Designing a nanobody against a bacterial phosphatase

This site on 3-deoxy-D-manno-octulosonate 8-phosphate phosphatase, from the Parcubacteria group, poses a mixed chemical problem. Leucine, proline and tryptophan offer greasy surface, but they lie among histidines, glutamines and a glutamate, so a binder must cover nonpolar patches without stranding polar groups. Every structure and outcome here is a computed prediction, with nothing measured experimentally.

Target: MNAQLSTQDIQERLAKIKLLALDFDGIFTDGSVYVDENEKETVRCDRRDGLGFEMLRHAQIPACIISREPNPVVAARAKKLQLHYWQSVEKGNGKLDILTTHCQELGITVLEVAYMGDDINDLAILHAVGLAVTVPDGHPLVIQAAHHVTTKHGGRGAIREIIEALLIAQGFDLTKLVL

Starting nanobody: QVQLQESGGGLVQAGGSLRLSCAASGSIYYPLAMGWYRQAPGKEREFVAGIARFGKTEYADSVKGRFTISRDNAKNTVYLQMNSLKPEDTAVYYCAVRAFPKRGSSLSSPSSYDYWGQGTQVTVSS

Structure prediction before any mutation:
């Protein structure tokens, strides 16, 4: 059954969100990696996301990365954007367990979390959160489970799109958040 | 590098009130929790109160009903409203901040906090 919500219902859920949690591959990136013969991996991230996270920081809304990816590019991107992060997360319920613990640290529930993910290993966390978000090229089962699908793709503005929707739903003036 | 600046300590008569504040500055993204500890002469530092970013609180039994912790996330500042003060509340009060995620969550464990202030003296006279 398709879990997608009306525009109004999405806005009502966005208004209640206290944490934005994100997968890395397919969300910060388009899922591609450049690999060389020395096993060095490079990914491409979108600069537009950077200003989005700056706006979240000024609005006092936490954001974090939860990733199964062990490659240090996750830590490097998180450091640049001043995000808390977990990488090399165990399969199964590992991501949901980490999110649940982090919610306890913050004094919130998972129903106050928006999560962005694109693949079937995200289904457990997507079913648990208050707003499940995916991208247009996400796995068909993830699209079916998501409350909202962005118009922009991962690594191509999807994060910035959801950040702005969240801030607008909470009544922020985006132009004042960048000052 | 995070700096914590406590203020609001001083001398007060028993039954009186004080309000402590502590502002966190420096390279902080979002503090996960903030708290207050105290240390009387000759005693070990003990937990007083802690508060998670979104308002969940924990109090030592000795201060429940008399002390109230609160925080202002925009200012990265934590407050401790101390009412009905007793001489046994006399101590140096330390502000503490948890800046980094940790496995397991406890507002009362001192190992949960990454940064500590220099302390402010509270003296309650009879």
């Amino acid at each position: 059954m398709n879990a997608q919500l009306s525009t109004q219902d999405i806005q009502e859920r966005l208004a209640k969100i206290k944490l934005l949690a994100l997968d890395f591959d397919g969300i910060f990136t388009d899922g591609s990696v450049y690999v060389d013969e020395n096993e060095k991996e490079t990914v491409r991230c979108d600069r537009r996301d950077g200003l989005g996270f700056e706006m979240l920081r000024h609005a006092q809304i936490p954001a974090c990365i939860i990733s199964r990816e062990p490659n240090p590019v996750v830590a490097a991107r998180a450091k640049k954007l001043q995000l808390h992060y977990w990488q090399s997360v165990e399969k199964g319920n590992g991501k949901l367990d980490i999110l649940t613990t982090h919610c306890q640290e913050l004094g919130i529930t998972v129903l106050e979390v928006a999560y962005m993910g694109d693949d079937i290993n995200d289904l457990a966390i997507l079913h648990a959160v208050g707003l499940a978000v995916t991208v247009p090229d996400g796995h068909p089962l993830v699209i079916q489970a998501a409350h909202h699908v962005t118009t922009k793709h991962g690594g191509r503005g999807a994060i910035r799109e959801i950040i702005e929707a969240l801030l607008i739903a909470q009544g922020f003036d985006l132009t004042k958040l960048v000052l | 590098q995070v700096q914590l600046q406590e203020s609001g300590g001083g001398l007060v008569q028993a039954g009186g009130s004080l309000r402590l504040s502590c502002a966190a500055s420096g390279s902080i993204y979002y503090p996960l929790a903030m708290g207050w500890y105290r240390q009387a002469p000759g005693k070990e530092r003990e937990f007083v109160a802690g508060i998670a970013r979104f308002g969940k609180t924990e109090y030592a039994d000795s201060v429940k009903g008399r002390f109230t912790i609160s925080r202002d996330n925009a200012k990265n500042t934590v407050y401790l409203q101390m009412n009905s003060l007793k001489p046994e509340d006399t101590a140096v009060y330390y502000c503490a901040v948890r800046a980094f995620p940790k496995r397991g969550s406890s507002l009362s464990s001192p190992s949960s906090y990454d940064y500590w202030g220099q302390g402010t003296q509270v003296t309650v006279s009879s």

Residues are numbered sequentially along each chain, not by an antibody scheme. Each round mutates one nanobody residue in the working design, the best so far, and its contact partners are target residues.

Round 1 changes Ala52 to Thr in CDR2, where alanine only grazes Glu105, Leu106 and Gly107. Is this an improvement or a regression?

Prediction: An improvement. Threonine packs against Leu106 and hydrogen-bonds to its backbone, while the nanobody's Tyr30 gains contacts with His84 and His102. A small side chain with both a methyl and a hydroxyl seems to suit this half-polar spot. Thr52 joins the working design.

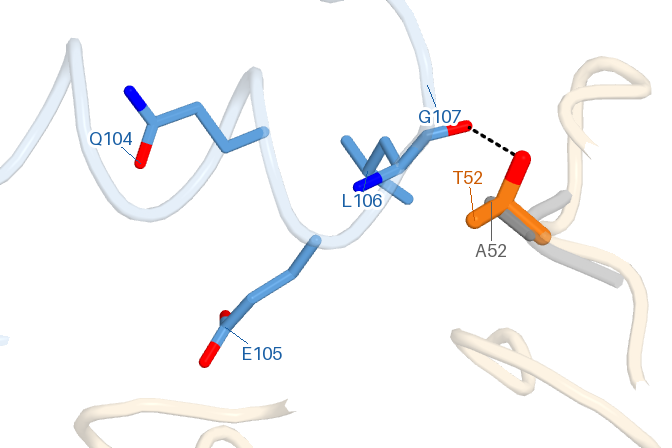
Ala52 to Thr beside target Glu105, Leu106 and Gly107, with the old side chain gray, the new one orange and target residues blue. These views use one predicted model apiece and draw its polar contacts as dashes; the discussion ignores those that don't recur across predictions.

Round 2 changes Ala99 to Leu in CDR3. The alanine's backbone hydrogen-bonds to His84. Is the variant a stronger binder or a weaker one?

Prediction: Neither; it binds about equally. The backbone bond persists and leucine adds no contact, so the side chain probably matters little. The nanobody's Tyr30 swaps one His84 hydrogen bond for another and stops packing on His102. Ala99 stays.

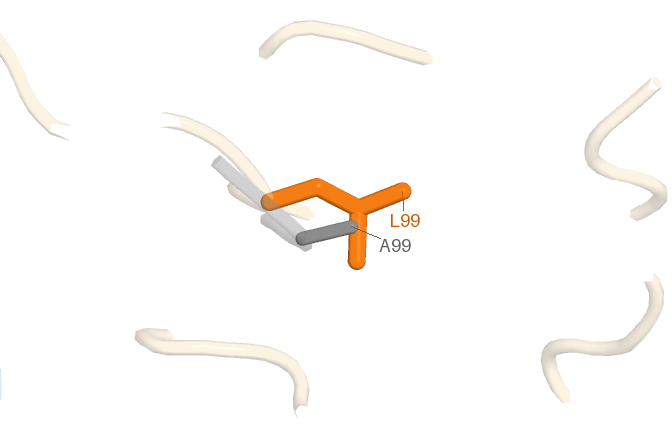
Ala99 to Leu, with no target residue close enough to draw.

Round 3 changes Arg53 to Leu in CDR2. Arginine hydrogen-bonds to the side chain and backbone of Gln60 and rests against Leu106. Does this help, hurt or make no difference?

Prediction: It hurts. Leucine packs on Pro62 and Leu106 but cannot bond to Gln60, and the nanobody's Tyr30 loses the contacts it gained in round 1. Nonpolar contact apparently cannot replace arginine's polar tip.

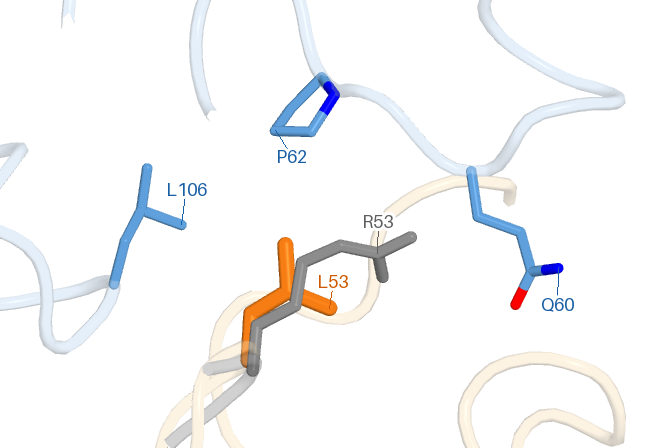
Arg53 to Leu near target Gln60, Pro62 and Leu106.

Round 4 changes Leu32 to Pro in CDR1, where leucine lies against His102 and Leu106. Does the variant bind more tightly?

Prediction: No, far less tightly. No reliable bound arrangement emerges. Proline has a shorter reach and constrains the backbone, either of which could disturb the fit against the target's helix.

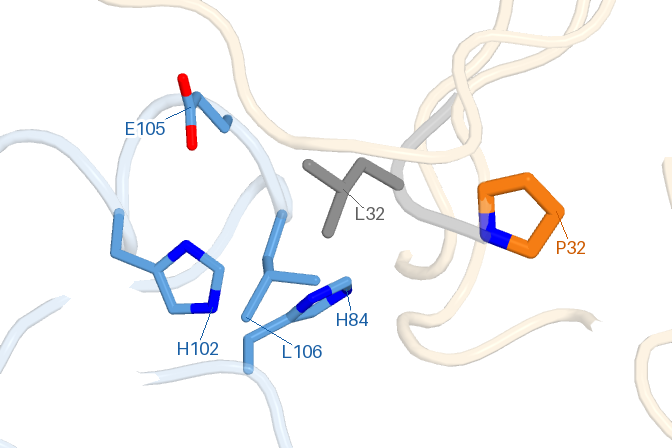
Leu32 to Pro, overlaid on the working design's pose, near target His102 and Leu106.

Round 5 changes Pro101 to Phe in CDR3. The proline sits against His84 and Trp86. Would you keep this mutation or drop it?

Prediction: Drop it; binding suffers badly. The nanobody can no longer be placed with confidence. Although phenylalanine can stack with aromatic residues, proline's compact ring and hold on the loop's shape may matter more.

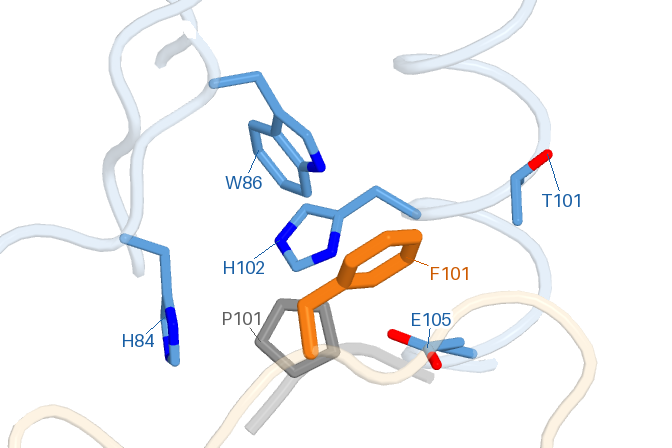
Pro101 to Phe near target His84 and Trp86.

Round 6 changes Tyr29 to His in CDR1. Tyrosine covers Gln82, Leu83 and His84. Is this an improvement or a regression?

Prediction: Neither; it performs on par. Histidine gives up Leu83 but still packs on Gln82 and His84, and it hydrogen-bonds to the latter. The new bond may offset the smaller ring. Tyr29 stays.

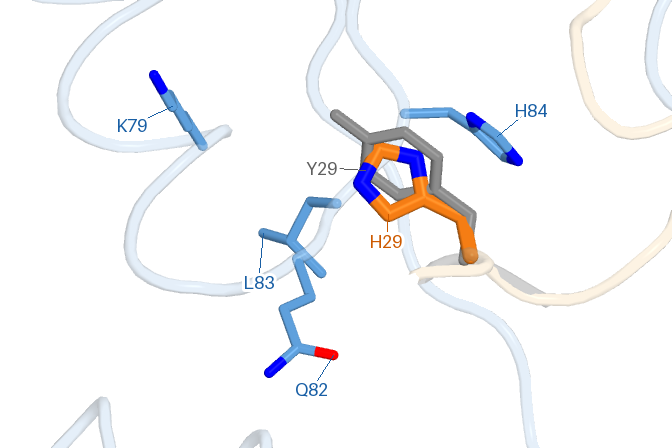
Tyr29 to His near target Gln82, Leu83 and His84.

Round 7 changes Tyr29 to Trp, again replacing the ring that covers Gln82, Leu83 and His84. Does this give a stronger binder or a weaker one?

Prediction: Neither; it is roughly equivalent. Tryptophan touches the same residues, while the nanobody's Tyr30 loses its hold on His102. The position seems to accept rings of different sizes without rewarding bulk, and tyrosine is retained.

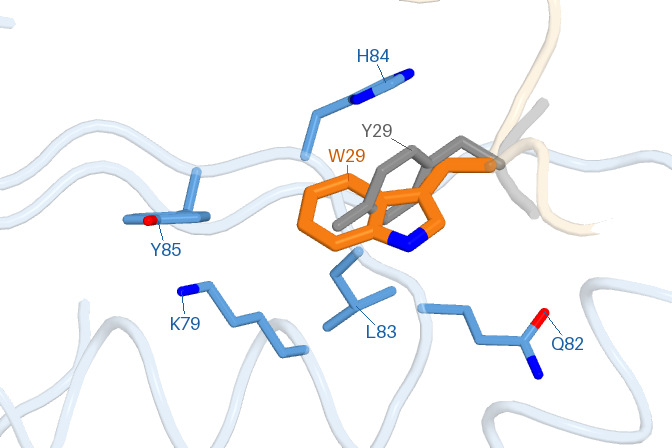
Tyr29 to Trp near target Gln82, Leu83 and His84.

Round 8 changes Leu32 to Thr, replacing the side chain that meets His102 and Leu106. Is the effect helpful, harmful or neutral?

Prediction: Very harmful. The modelled complex becomes uncertain. Threonine is shorter and more polar than leucine, so it probably supplies too little hydrocarbon beside Leu106.

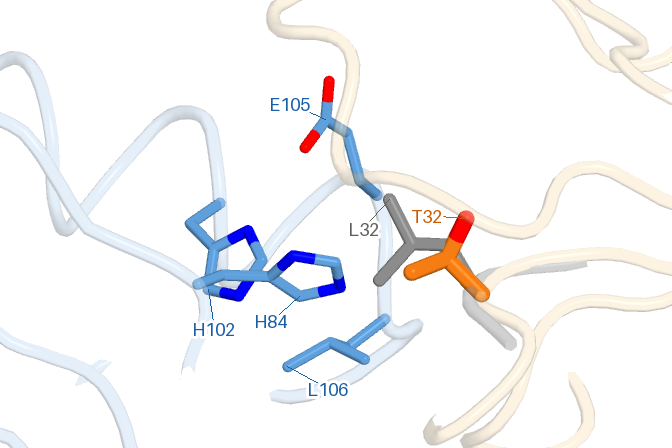
Leu32 to Thr, overlaid on the working design's pose, near target His102 and Leu106.

Round 9 changes Tyr30 to Phe in CDR1. Tyrosine packs on Pro62, His84, His102 and Leu106. Its side chain hydrogen-bonds to His102 and the Ala63 backbone, and its own backbone bonds to His84. Is binding tighter with phenylalanine?

Prediction: No, it is weaker. The ring relocates to Arg57, Gln60, Ile61 and Pro62, and the nanobody's Tyr29 loses Leu83 and His84. Only a hydroxyl has been removed, which suggests that its hydrogen bonds hold the ring in place.

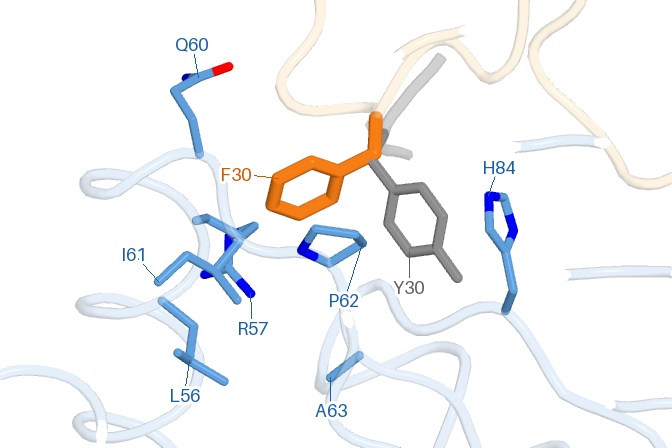
Tyr30 to Phe near target Arg57, Gln60, Ile61, Pro62 and His84.

Round 10 changes Lys102 to Pro in CDR3. This lysine hydrogen-bonds through its backbone to Glu105. Should the mutation be kept or dropped?

Prediction: Drop it; binding suffers. Proline makes only glancing contact with Glu105. It has no backbone NH to donate, which likely explains the lost bond, and removing a positive charge near glutamate may add to the cost.

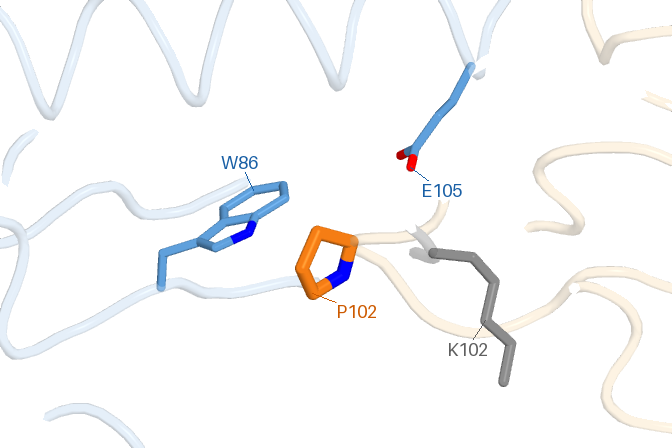
Lys102 to Pro near target Trp86 and Glu105.

Round 11 changes Arg53 to Glu, replacing the residue that bonds to Gln60 and leans on Leu106. Is this an improvement or a regression?

Prediction: A large regression. No trustworthy binding mode is found. Glutamate is shorter, reverses the charge and cannot donate hydrogen bonds as arginine does, so it is probably a poor partner for the Gln60 backbone.

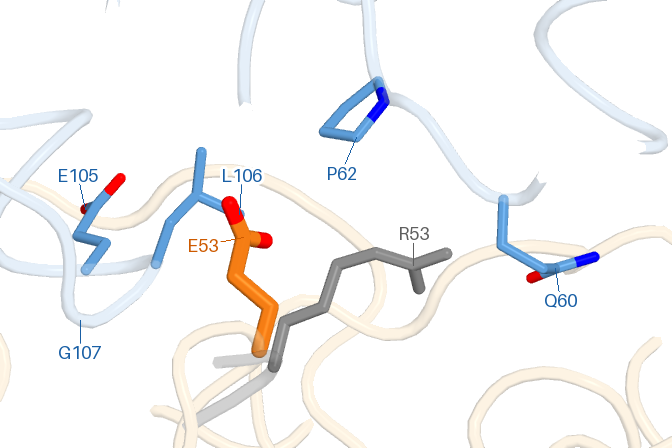
Arg53 to Glu, overlaid on the working design's pose, near target Gln60, Pro62 and Leu106.

Round 12 changes Arg53 to Val, at the same contact with Gln60 and Leu106. Is the resulting binder stronger or weaker?

Prediction: Much weaker. Its position on the target is left in doubt. Valine lacks a polar tip and may also be too short for the packing that leucine preserves.

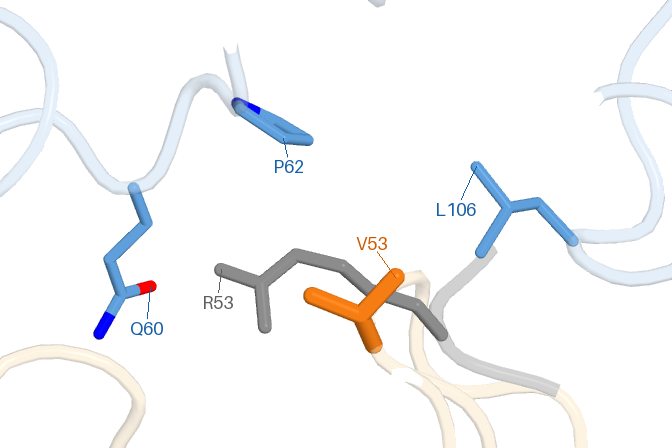
Arg53 to Val near target Gln60, Pro62 and Leu106.

Round 13 changes Tyr29 to Asp, exchanging the ring over Gln82, Leu83 and His84 for a carboxylate. Does this help, hurt or leave binding alone?

Prediction: It hurts greatly. Aspartate touches only Gln82, and the nanobody's Tyr30 and Ala99 both lose their backbone bonds to His84. A short, charged group seems unable to cover this patch as the rings do.

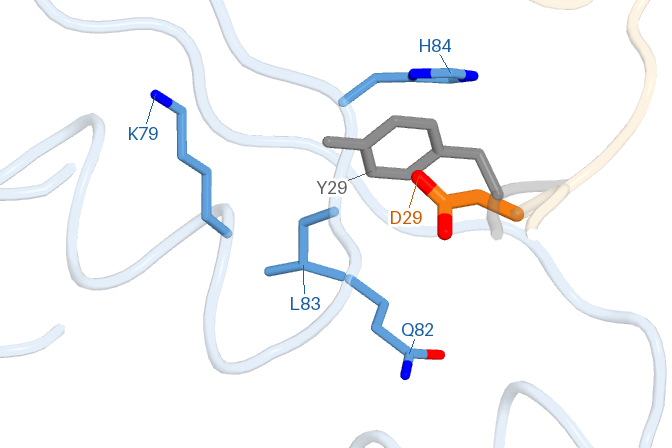
Tyr29 to Asp near target Gln82, Leu83 and His84.

Round 14 changes Leu32 to Tyr, where leucine contacts His102 and Leu106. Does this variant hold the target more tightly?

Prediction: No, much less tightly. The complex has no dependable geometry. A long, rigid ring may be too large for the space against the helix.

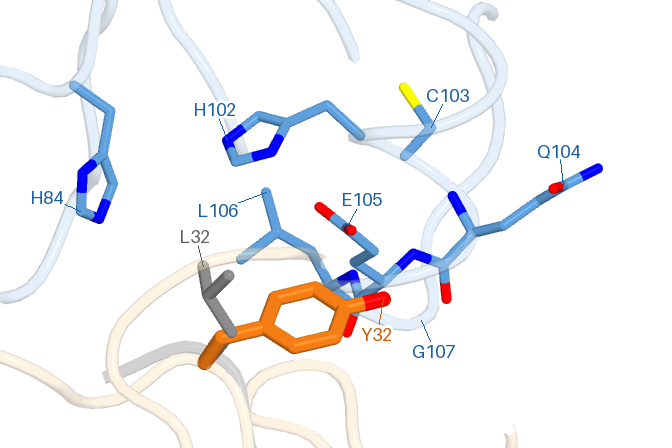
Leu32 to Tyr, overlaid on the working design's pose, near target His102, Glu105 and Leu106.

Round 15 changes Tyr30 to Val. Tyrosine lies among Pro62, His84, His102 and Leu106, with hydrogen bonds to Ala63 and both histidines. Would you keep the variant or drop it?

Prediction: Drop it; binding falls sharply. No convincing docked structure results. Valine lacks both ring and hydroxyl, which plausibly explains why it costs more than phenylalanine.

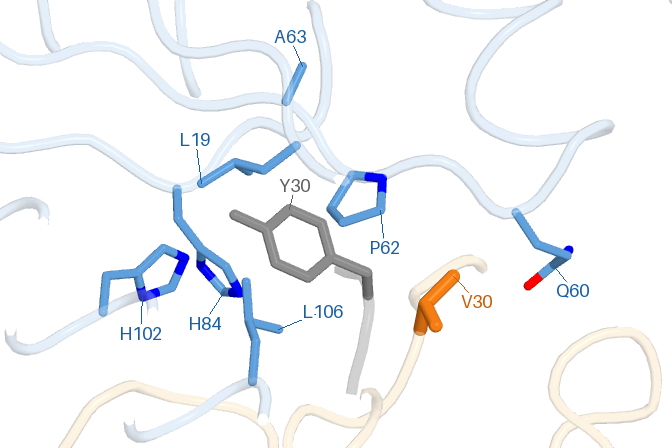
Tyr30 to Val, overlaid on the working design's pose, near target Pro62, Ala63, His84 and His102.

Round 16 changes Phe54 to Asn in CDR2. Phenylalanine nestles among Lys18, Pro62, Leu106 and Ile108, and shares a backbone hydrogen bond with Leu106. Is this an improvement or a regression?

Prediction: A severe regression. The nanobody's placement becomes unreliable. A small polar amide is probably a poor cover for this largely hydrocarbon surface.

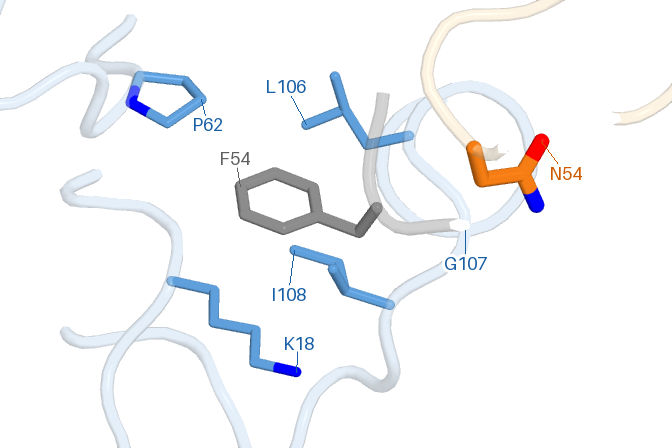
Phe54 to Asn near target Lys18, Pro62, Leu106 and Ile108.

Round 17 changes Pro101 to Lys, replacing the ring that meets His84 and Trp86. Is this a stronger binder or a weaker one?

Prediction: A far weaker one. No bound orientation is well supported. Lysine and phenylalanine differ greatly yet fare alike, which points to the loss of proline's compact, rigid shape as the shared cause.

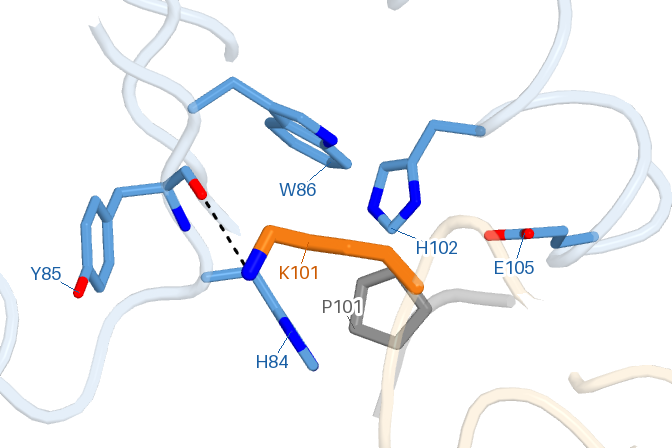
Pro101 to Lys near target His84, Trp86 and Glu105.

Round 18 changes Leu32 to Ile, where leucine rests on His102 and Leu106. Is the effect helpful, harmful or neutral?

Prediction: Helpful. Isoleucine keeps Leu106 and packs on Glu105 in place of His102. It preserves leucine's size and nonpolar character, unlike the other replacements here. Its branching may fit the helix better, though the contacts alone do not explain the gain. Ile32 is carried forward.

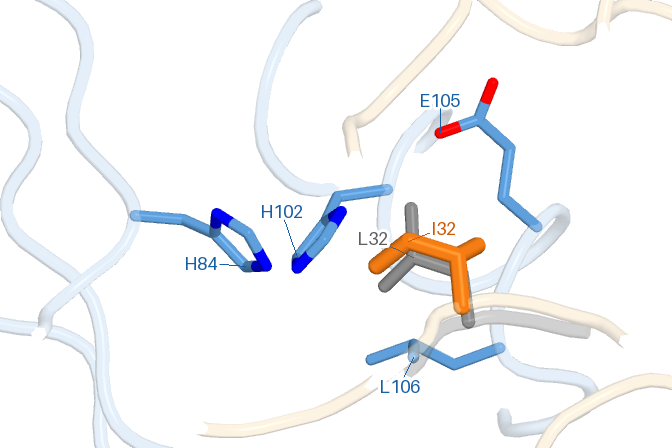
Leu32 to Ile near target His102, Glu105 and Leu106.

The best design overall combines Ala52 to Thr with Leu32 to Ile. It is predicted to bind far better than the starting nanobody, with a confidently modelled interface.

Final nanobody: QVQLQESGGGLVQAGGSLRLSCAASGSIYYPIAMGWYRQAPGKEREFVAGITRFGKTEYADSVKGRFTISRDNAKNTVYLQMNSLKPEDTAVYYCAVRAFPKRGSSLSSPSSYDYWGQGTQVTVSS

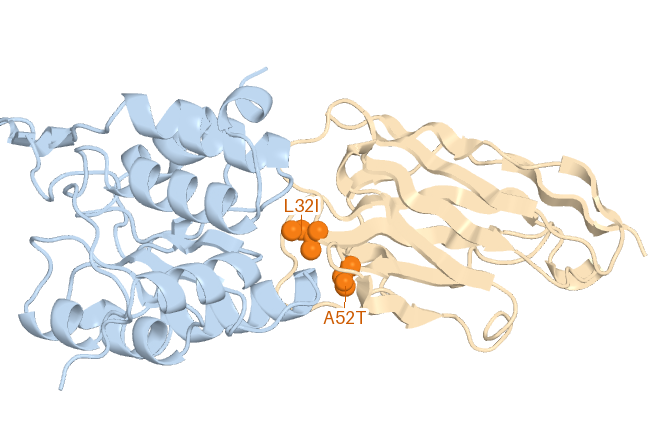
The final complex, with the target pale blue, the nanobody pale orange and the side chains that differ from the start as orange spheres.

For this target, the predictions favor a nonpolar core around its Leu106, secured by hydrogen bonds. On the nanobody, that means isoleucine or, less well, leucine at 32, threonine at 52 and phenylalanine at 54. Tyrosine at 30 supplies a ring and hydroxyl near the target's histidines, and arginine at 53 reaches its Gln60. Position 29 accepts any of the aromatic rings tried, while 99 contributes through its backbone. CDR3 does best with proline at 101, against the target's His84 and Trp86, and a backbone NH at 102 for its Glu105.

The predictions argue against acidic residues at nanobody positions 29 and 53, aliphatic replacements at 30 and 53, and a small polar group at 54. They also disfavor proline, threonine or tyrosine at 32, removing the hydroxyl at 30, replacing proline at 101 and introducing it at 102.